# Side-chain swaps in an antibody Fv against MED18

The target is Mediator of RNA polymerase II transcription subunit 18 (MED18) from Arabidopsis thaliana.

Target sequence: MSMECVVQGIIETQHVEALEILLQGLCGVQRERLRVHELCLRSGPNLGVVSSEVRLLCDLDQPEPTWTVKHVGGAMRGAGADQISVLVRNMIESKVSKNALRMFYALGYKLDHELLKVGFAFHFQRTAHISVSVSSVNKMPKVHAIDEAVPVTPGMQIVDVTAPATSENYSEVAAAVSSFCEFLAPLVHLSKPSISTGVVPTAAAAAASLMSDGGGTTL

Starting Fv, with VH and VL each numbered sequentially: VH: QVQLVQSGAEVKKPGASVKVSCKASGYFFKSYAMNWMRQAPGQGLEWMGFINAQTGLPMYADKFQGRVTFTLDTSISTAYMELSRLRSDDTAVYYCARDDIWSLYFDYWGQGTLVTVSS VL: DVVMTQSPLSLPVTLGQPASISCRSSQSLVWEDGNTVLHWYLQKPGQSPQLLIYKVSNRDSGVPDRFSGSGSGTDFTLKISRVEAEDVGVYYCMQSTEVPYTFGQGTKLEIK

In silico complex, binder last:
Amino acid sequence: MSMECVVQGIIETQHVEALEILLQGLCGVQRERLRVHELCLRSGPNLGVVSSEVRLLCDLDQPEPTWTVKHVGGAMRGAGADQISVLVRNMIESKVSKNALRMFYALGYKLDHELLKVGFAFHFQRTAHISVSVSSVNKMPKVHAIDEAVPVTPGMQIVDVTAPATSENYSEVAAAVSSFCEFLAPLVHLSKPSISTGVVPTAAAAAASLMSDGGGTTL
Amino acid sequence: QVQLVQSGAEVKKPGASVKVSCKASGYFFKSYAMNWMRQAPGQGLEWMGFINAQTGLPMYADKFQGRVTFTLDTSISTAYMELSRLRSDDTAVYYCARDDIWSLYFDYWGQGTLVTVSS
Amino acid sequence: DVVMTQSPLSLPVTLGQPASISCRSSQSLVWEDGNTVLHWYLQKPGQSPQLLIYKVSNRDSGVPDRFSGSGSGTDFTLKISRVEAEDVGVYYCMQSTEVPYTFGQGTKLEIK
């Protein structure tokens, strides 16, 4: 079963340059630009099943737009999950056509929200393939109005650390992610996101929660 | 296809230790947790704890903390439960059972190991 | 610790008749995701326990559809629509919402 390990944090925009320099030194790979339109779809209550999350991602930084679907499944729970410092969840990812949105609506999914993420990413390739993204999260005042997007949390950016895993190696991947996060600790505190039904909170909800807890950067 | 085969019955004196094995087959051993239960004669089931086969990290019920140890030999897909400072009220059938770490129910059980503690 | 209370503890039943077993928990078994983690096991004479129903109402593979589970919150019921000779044994409910995981006392089902 395909899975991923996830931690999240926030950083003040004024400290993003320092974090970028740190990541350049740790990862050694050219940074990637990040401009992604993200549509979060949920199964409706009339399906009689536990709510599930599907994310459609359109990479706007490509000459020809590419679409990806992420089907986010259940998260590891209970006393066993408390022994692991990262969120471990089932996740399936596939390339799709631009018609996927219509298909999911026909299956009974509804648009829960949409976001525009703008920033950069780095990849760290050792024992695990770790992806780190630092992005502003933007909402649209009108459906699909990307040109009118405004920041959800002005002056703050989201730091996402993810790594793909399997049922056979998730603890090794989790340990690699935790070790990687220790190198970032001077600039950003990364932690296991809170979940319900295996769904990672929206970037806006995560940012608001971390800001109220005093999560942030120490320089 | 999935099987959990436990070691044979044991007779022990009070104060001794016992080590029960549970050999797994038919699935990816490291992808699951192994739980241990016991059942005293004529009594119900009691959960003792688990060990995550991938992390090697145990969780013990408070009642057994300090007397029980769970270990693994992943090279032979085997879990072990060792109970020390045995008392007569530790006489029970001991079971191992598999849990897939997301659903937290026991879909396959070993056949049980009778441990008798008598002076 | 979550206390699981079964009733009845002894259940003599005539072949072909329905049977019903109650299980109560001392606190809600609903996880933060809305799932209810209450499971049923059957221990046939001389055998180890076997999974019957997971998460209140889901039958394990190979379990006949005459077995059904229901309930919510703290009150749960296992029903057998028509009891067969092979259904003899001790039925246990179990919660796994928090450690220690705990079982009911068991309900011994017997044929009259």

All structures and binding outcomes here are predictions from computed models, not measurements.

## 1. VH F50I

The starting design is our first lead. Its VH F50, in CDR-H2, rests against target A79 and G80. Does F50I reduce the binder's predicted hold?

Prediction: Yes, the hold is reduced. The variant has no reliable modelled placement, so its contacts are unknown. A flat ring may cover these small target residues better than a branched chain. F50 stays.

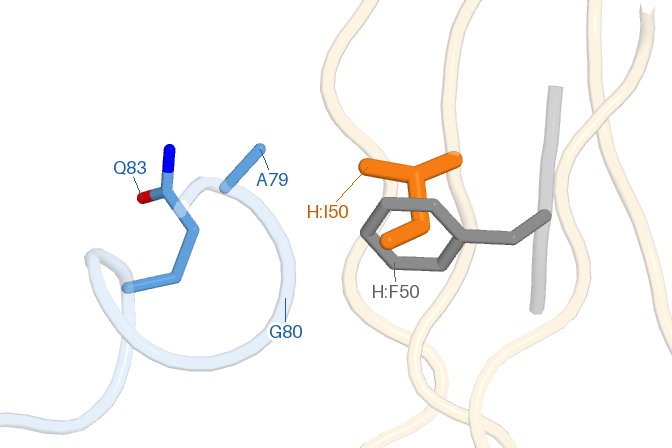
VH F50I beside target A79, G80 and Q83, with the old side chain gray, the new one orange and target residues blue. Only one of the repeated predictions is pictured each time, with dashes for its possible hydrogen bonds; the text follows the consensus of the predictions, so the two can differ.

## 2. VL W31Y

VL W31, in CDR-L1, lies against target R77. Would you expect W31Y to help the binder engage?

Prediction: Yes, it should help. Tyrosine touches target R77 and G78 and hydrogen-bonds to the G78 backbone. The backbones of VH I101 and W102 also gain hydrogen bonds to R77, although VL K55 now brings a like charge near it. The tyrosine hydroxyl probably helps anchor this target loop. This variant becomes the current lead.

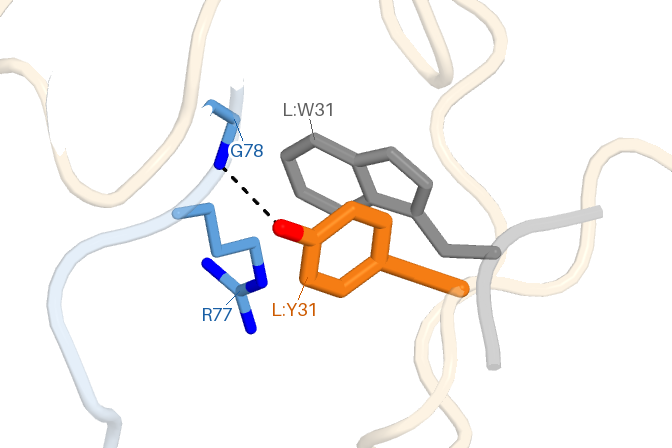
VL W31Y with target R77 and G78.

## 3. VH W102E

VH W102, in CDR-H3, contacts target M3, A75, M76 and V88, and its backbone hydrogen-bonds to R77. True or false: W102E would boost predicted affinity.

Prediction: False; affinity drops sharply. No dependable binding arrangement emerges. The likely cause is that a charged group suits this largely nonpolar patch poorly. The lead is unchanged.

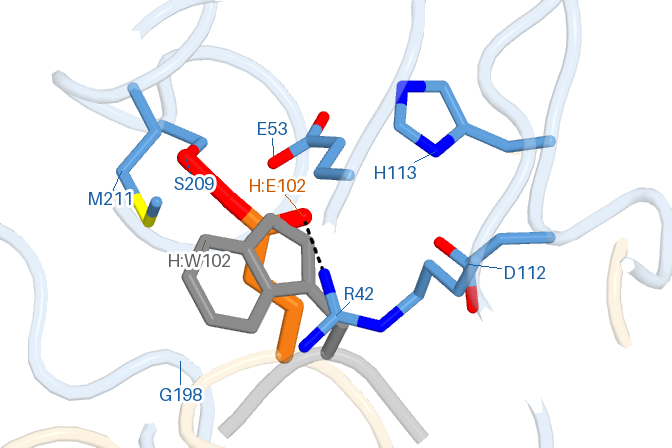
VH W102E, with the old binder overlaid on the new pose, near target R42, E53, D112, H113, G198, S209 and M211.

## 4. VL Y31T

VL Y31 touches target R77 and G78 and hydrogen-bonds to the G78 backbone. If the binder carried Y31T, would modelled binding get stronger?

Prediction: No, it would weaken greatly, and the binder's placement becomes uncertain. Threonine also has a hydroxyl, but presumably lacks the reach and the broad face of an aromatic side chain. Y31 stays.

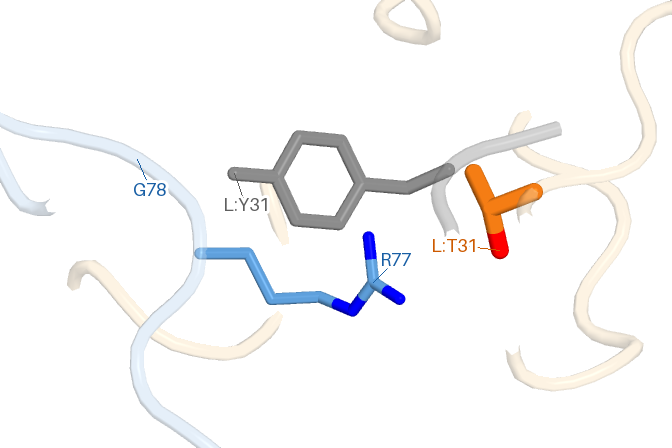
VL Y31T with target R77 and G78.

## 5. VH W102F

VH W102 still sits against target M3, A75, M76 and V88. Does W102F loosen the predicted hold?

Prediction: No, the hold becomes firmer. Phenylalanine keeps those contacts and the backbone hydrogen bond to target R77, and adds G74 and N90. The smaller ring seems to settle more snugly into the patch while remaining hydrophobic. W102F joins the current lead.

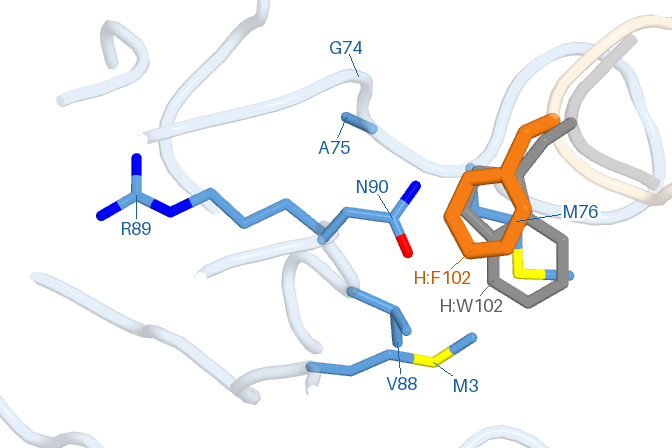
VH W102F among target M3, G74, A75, M76, V88, R89 and N90.

## 6. VH M59H

VH M59, in CDR-H2, touches target A79. Would you expect M59H to improve engagement?

Prediction: No, engagement seems about the same. Histidine also touches A79. Elsewhere, VL K55 meets target V50, while packing is lost between VL D33 and target R77 and between VL V99 and target A79. Either side chain can apparently supply this modest contact. The lead keeps M59.

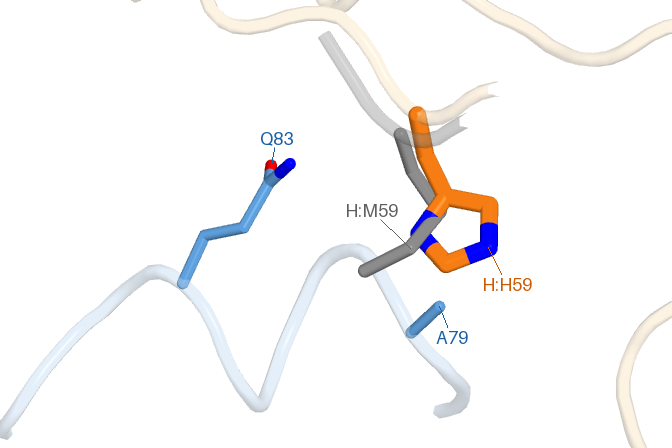
VH M59H with target A79 and Q83.

## 7. VH I101Q

VH I101, in CDR-H3, contacts target M76 and Y170 and shares a backbone-to-backbone hydrogen bond with R77. True or false: I101Q would raise computed affinity.

Prediction: False; affinity goes down. Glutamine keeps M76 and the backbone bond but loses Y170. VH L104 gains target G78, while VH F102 loses target N90 and VL V99 loses target A79. A polar amide is probably a poorer neighbour for methionine than a hydrocarbon is. The swap is dropped.

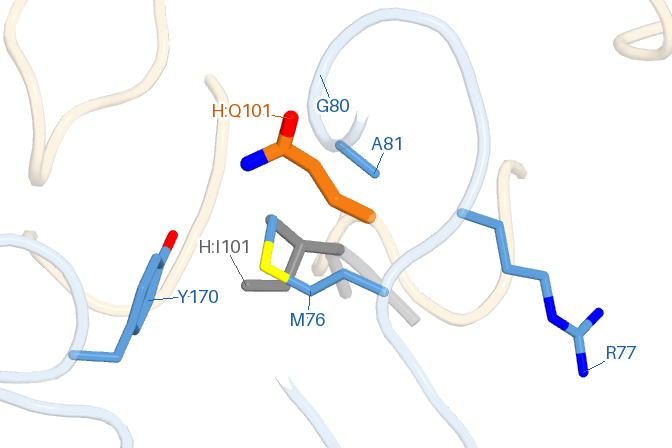
VH I101Q with target M76, R77, G80, A81 and Y170.

## 8. VH I101L

The current lead still has VH I101 against target M76 and Y170. With I101L, would predicted binding get stronger?

Prediction: Yes, it would. Leucine keeps M76 and the backbone bond to target R77, and VL N35 replaces VL D33 in packing against that arginine. Like glutamine, leucine loses Y170, so that loss alone cannot explain glutamine's result. A well-shaped nonpolar partner for M76 seems to matter more. I101L is carried forward.

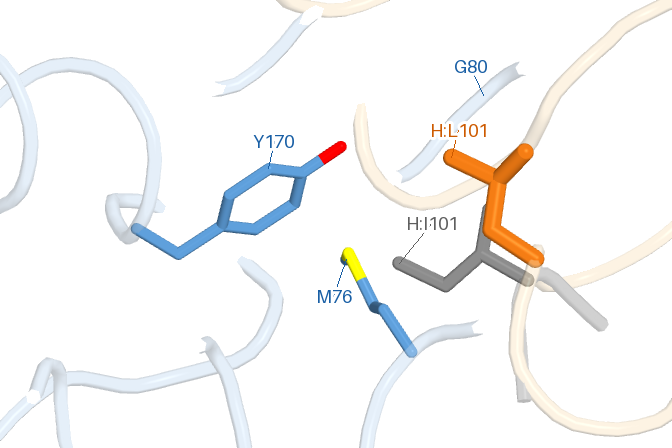
VH I101L with target M76, G80 and Y170.

## 9. VH F102E

VH F102 now contacts target M3, G74, A75, M76, R89 and N90. Does F102E reduce the modelled hold?

Prediction: Yes, severely. The binder can no longer be placed with confidence. As in variant 3, trading a ring for a carboxylate probably sacrifices hydrophobic packing, and having target R89 nearby does not appear to compensate. F102 stays.

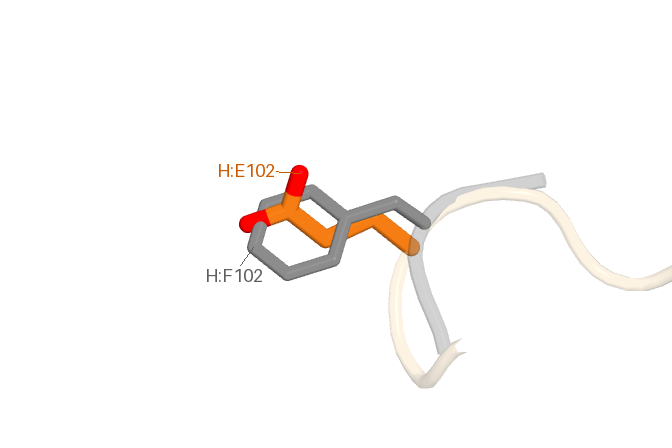
VH F102E, with the old binder overlaid on the new pose and no target residues drawn.

## 10. VL V37D

VL V37, in CDR-L1, only grazes target R77. Would you expect V37D to help the binder engage?

Prediction: No, engagement seems essentially unaffected. Aspartate forms a salt bridge with R77, while VH L101 gains target Y170 and VH F102 gains target V88. However, R77 loses its hydrogen bond to the VH F102 backbone and its contact with VL N35, and VL D33 leaves target I195. The gains and losses may cancel. The lead is unchanged.

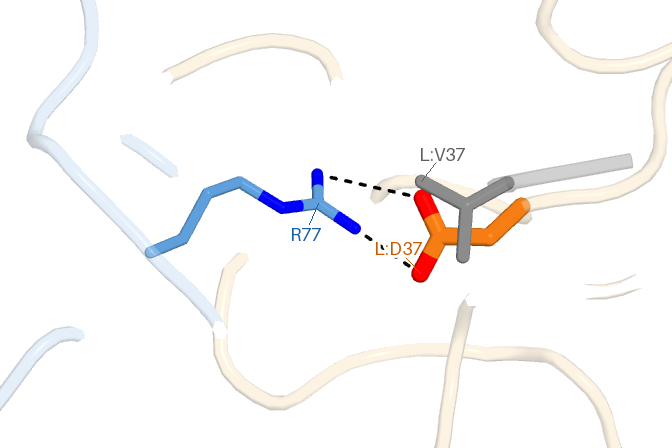
VL V37D with target R77.

## 11. VL V37L

VL V37 remains at the very edge of contact with target R77. True or false: V37L would boost predicted affinity.

Prediction: True, though only slightly. Leucine rests against R77, and VH F102 picks up target V88. The extra length probably fills a small gap beside the arginine without disturbing its other partners. V37L enters the current lead.

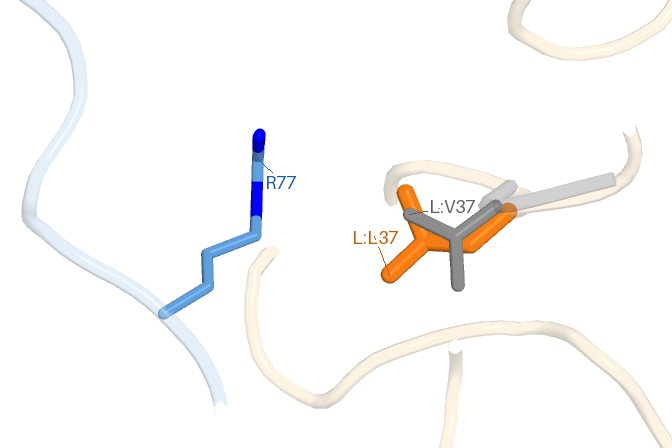
VL V37L with target R77.

## 12. VH P58E

VH P58, in CDR-H2, hydrogen-bonds through its backbone to target Q83. If the binder carried P58E, would computed binding strengthen?

Prediction: No, it would weaken instead. The backbone bond survives. VL D33 gains contacts with target V50 and T197, VL N35 bonds to the target V49 backbone, and VH F102 loses target V88. These shifts do not clearly explain the result; proline's rigidity may help shape the loop. P58 stays.

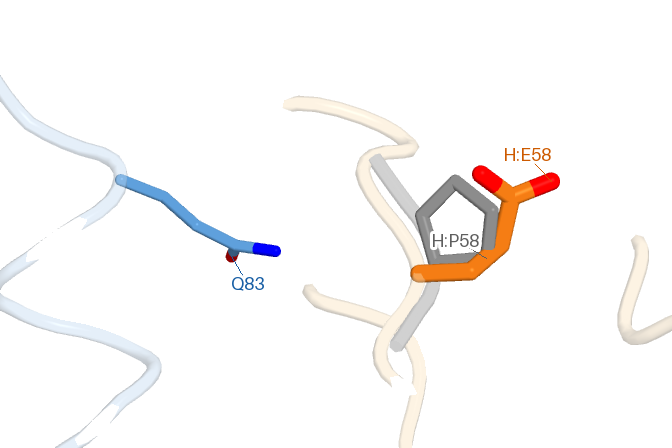
VH P58E with target Q83.

## 13. VH F102V

VH F102 spans target M3, G74, A75, M76, V88, R89 and N90. Does F102V lessen the predicted hold?

Prediction: Yes, a little. Valine keeps G74, A75, M76 and the backbone bond to target R77, but misses the other four. VH L101 gains target G80 and VL E32 gains a backbone bond with target T197, while R77 loses both VL N35 and the nearby like charge of VL K55. Staying nonpolar may be why valine costs much less than glutamate. The lead keeps F102.

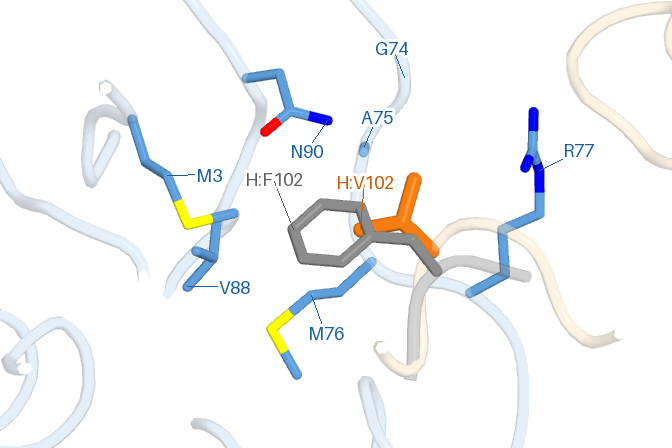
VH F102V among target M3, G74, A75, M76, R77, V88 and N90.

## 14. VH Q54T

VH Q54, in CDR-H2, lies along target N169, Y170 and S171. It hydrogen-bonds to the backbones of S167, Y170 and S171 and to the S171 side chain. Would you expect Q54T to aid engagement?

Prediction: No, it should hinder engagement greatly. Threonine touches target I84, Y170 and S171 but hydrogen-bonds only to Y170. VH S31 shifts from target S167 to Y170, and VH N52 from target Y170 to the G80 backbone. Threonine is probably too short to reproduce the amide's network. Q54 stays.

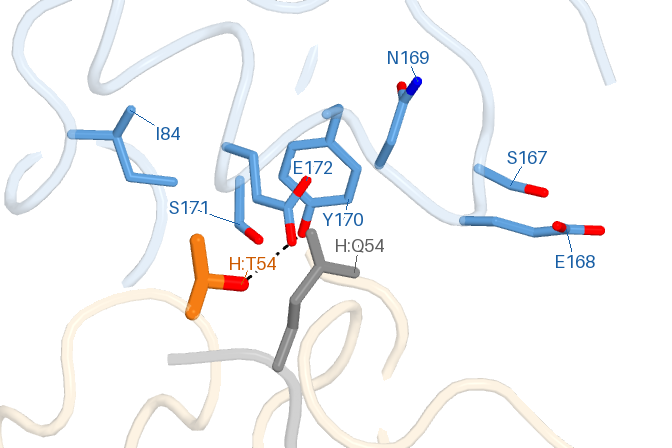
VH Q54T with target I84 and S167 through E172.

## The final design

The best design carries VH I101L, VH W102F, VL W31Y and VL V37L, and is predicted to bind far better than the start.

Final sequence: VH: QVQLVQSGAEVKKPGASVKVSCKASGYFFKSYAMNWMRQAPGQGLEWMGFINAQTGLPMYADKFQGRVTFTLDTSISTAYMELSRLRSDDTAVYYCARDDLFSLYFDYWGQGTLVTVSS VL: DVVMTQSPLSLPVTLGQPASISCRSSQSLVYEDGNTLLHWYLQKPGQSPQLLIYKVSNRDSGVPDRFSGSGSGTDFTLKISRVEAEDVGVYYCMQSTEVPYTFGQGTKLEIK

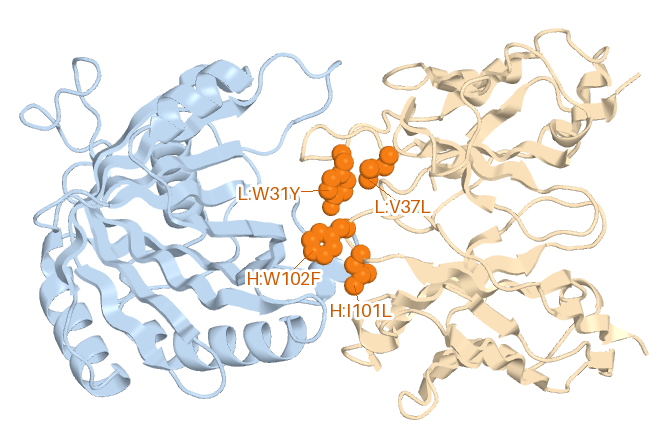
The final complex, with the target pale blue, the binder pale orange and side chains that differ from the start as orange spheres.

## What MED18 wants from a binder

Around target M76, the predictions favor nonpolar side chains on CDR-H3. Leucine does best of those tried at VH 101, and phenylalanine at VH 102, where it reaches from the target loop to strand residues M3 and V88 through N90.

At target R77 and G78, they favor tyrosine at VL 31, which pairs a ring with a hydrogen bond to the target backbone. Leucine at VL 37 adds a little. VL D33 already forms a salt bridge with R77, and offering another from VL 37 brings no predicted gain.

On CDR-H2, they favor keeping aromatic VH F50 over target A79 and G80, rigid VH P58 beside target Q83, and the long amide of VH Q54 against target S167, Y170 and S171.

The predictions argue most strongly against glutamate at VH 102 and against shortening VL Y31 or VH Q54 to threonine. Isoleucine at VH 50, glutamate at VH 58 and glutamine at VH 101 are also disfavored.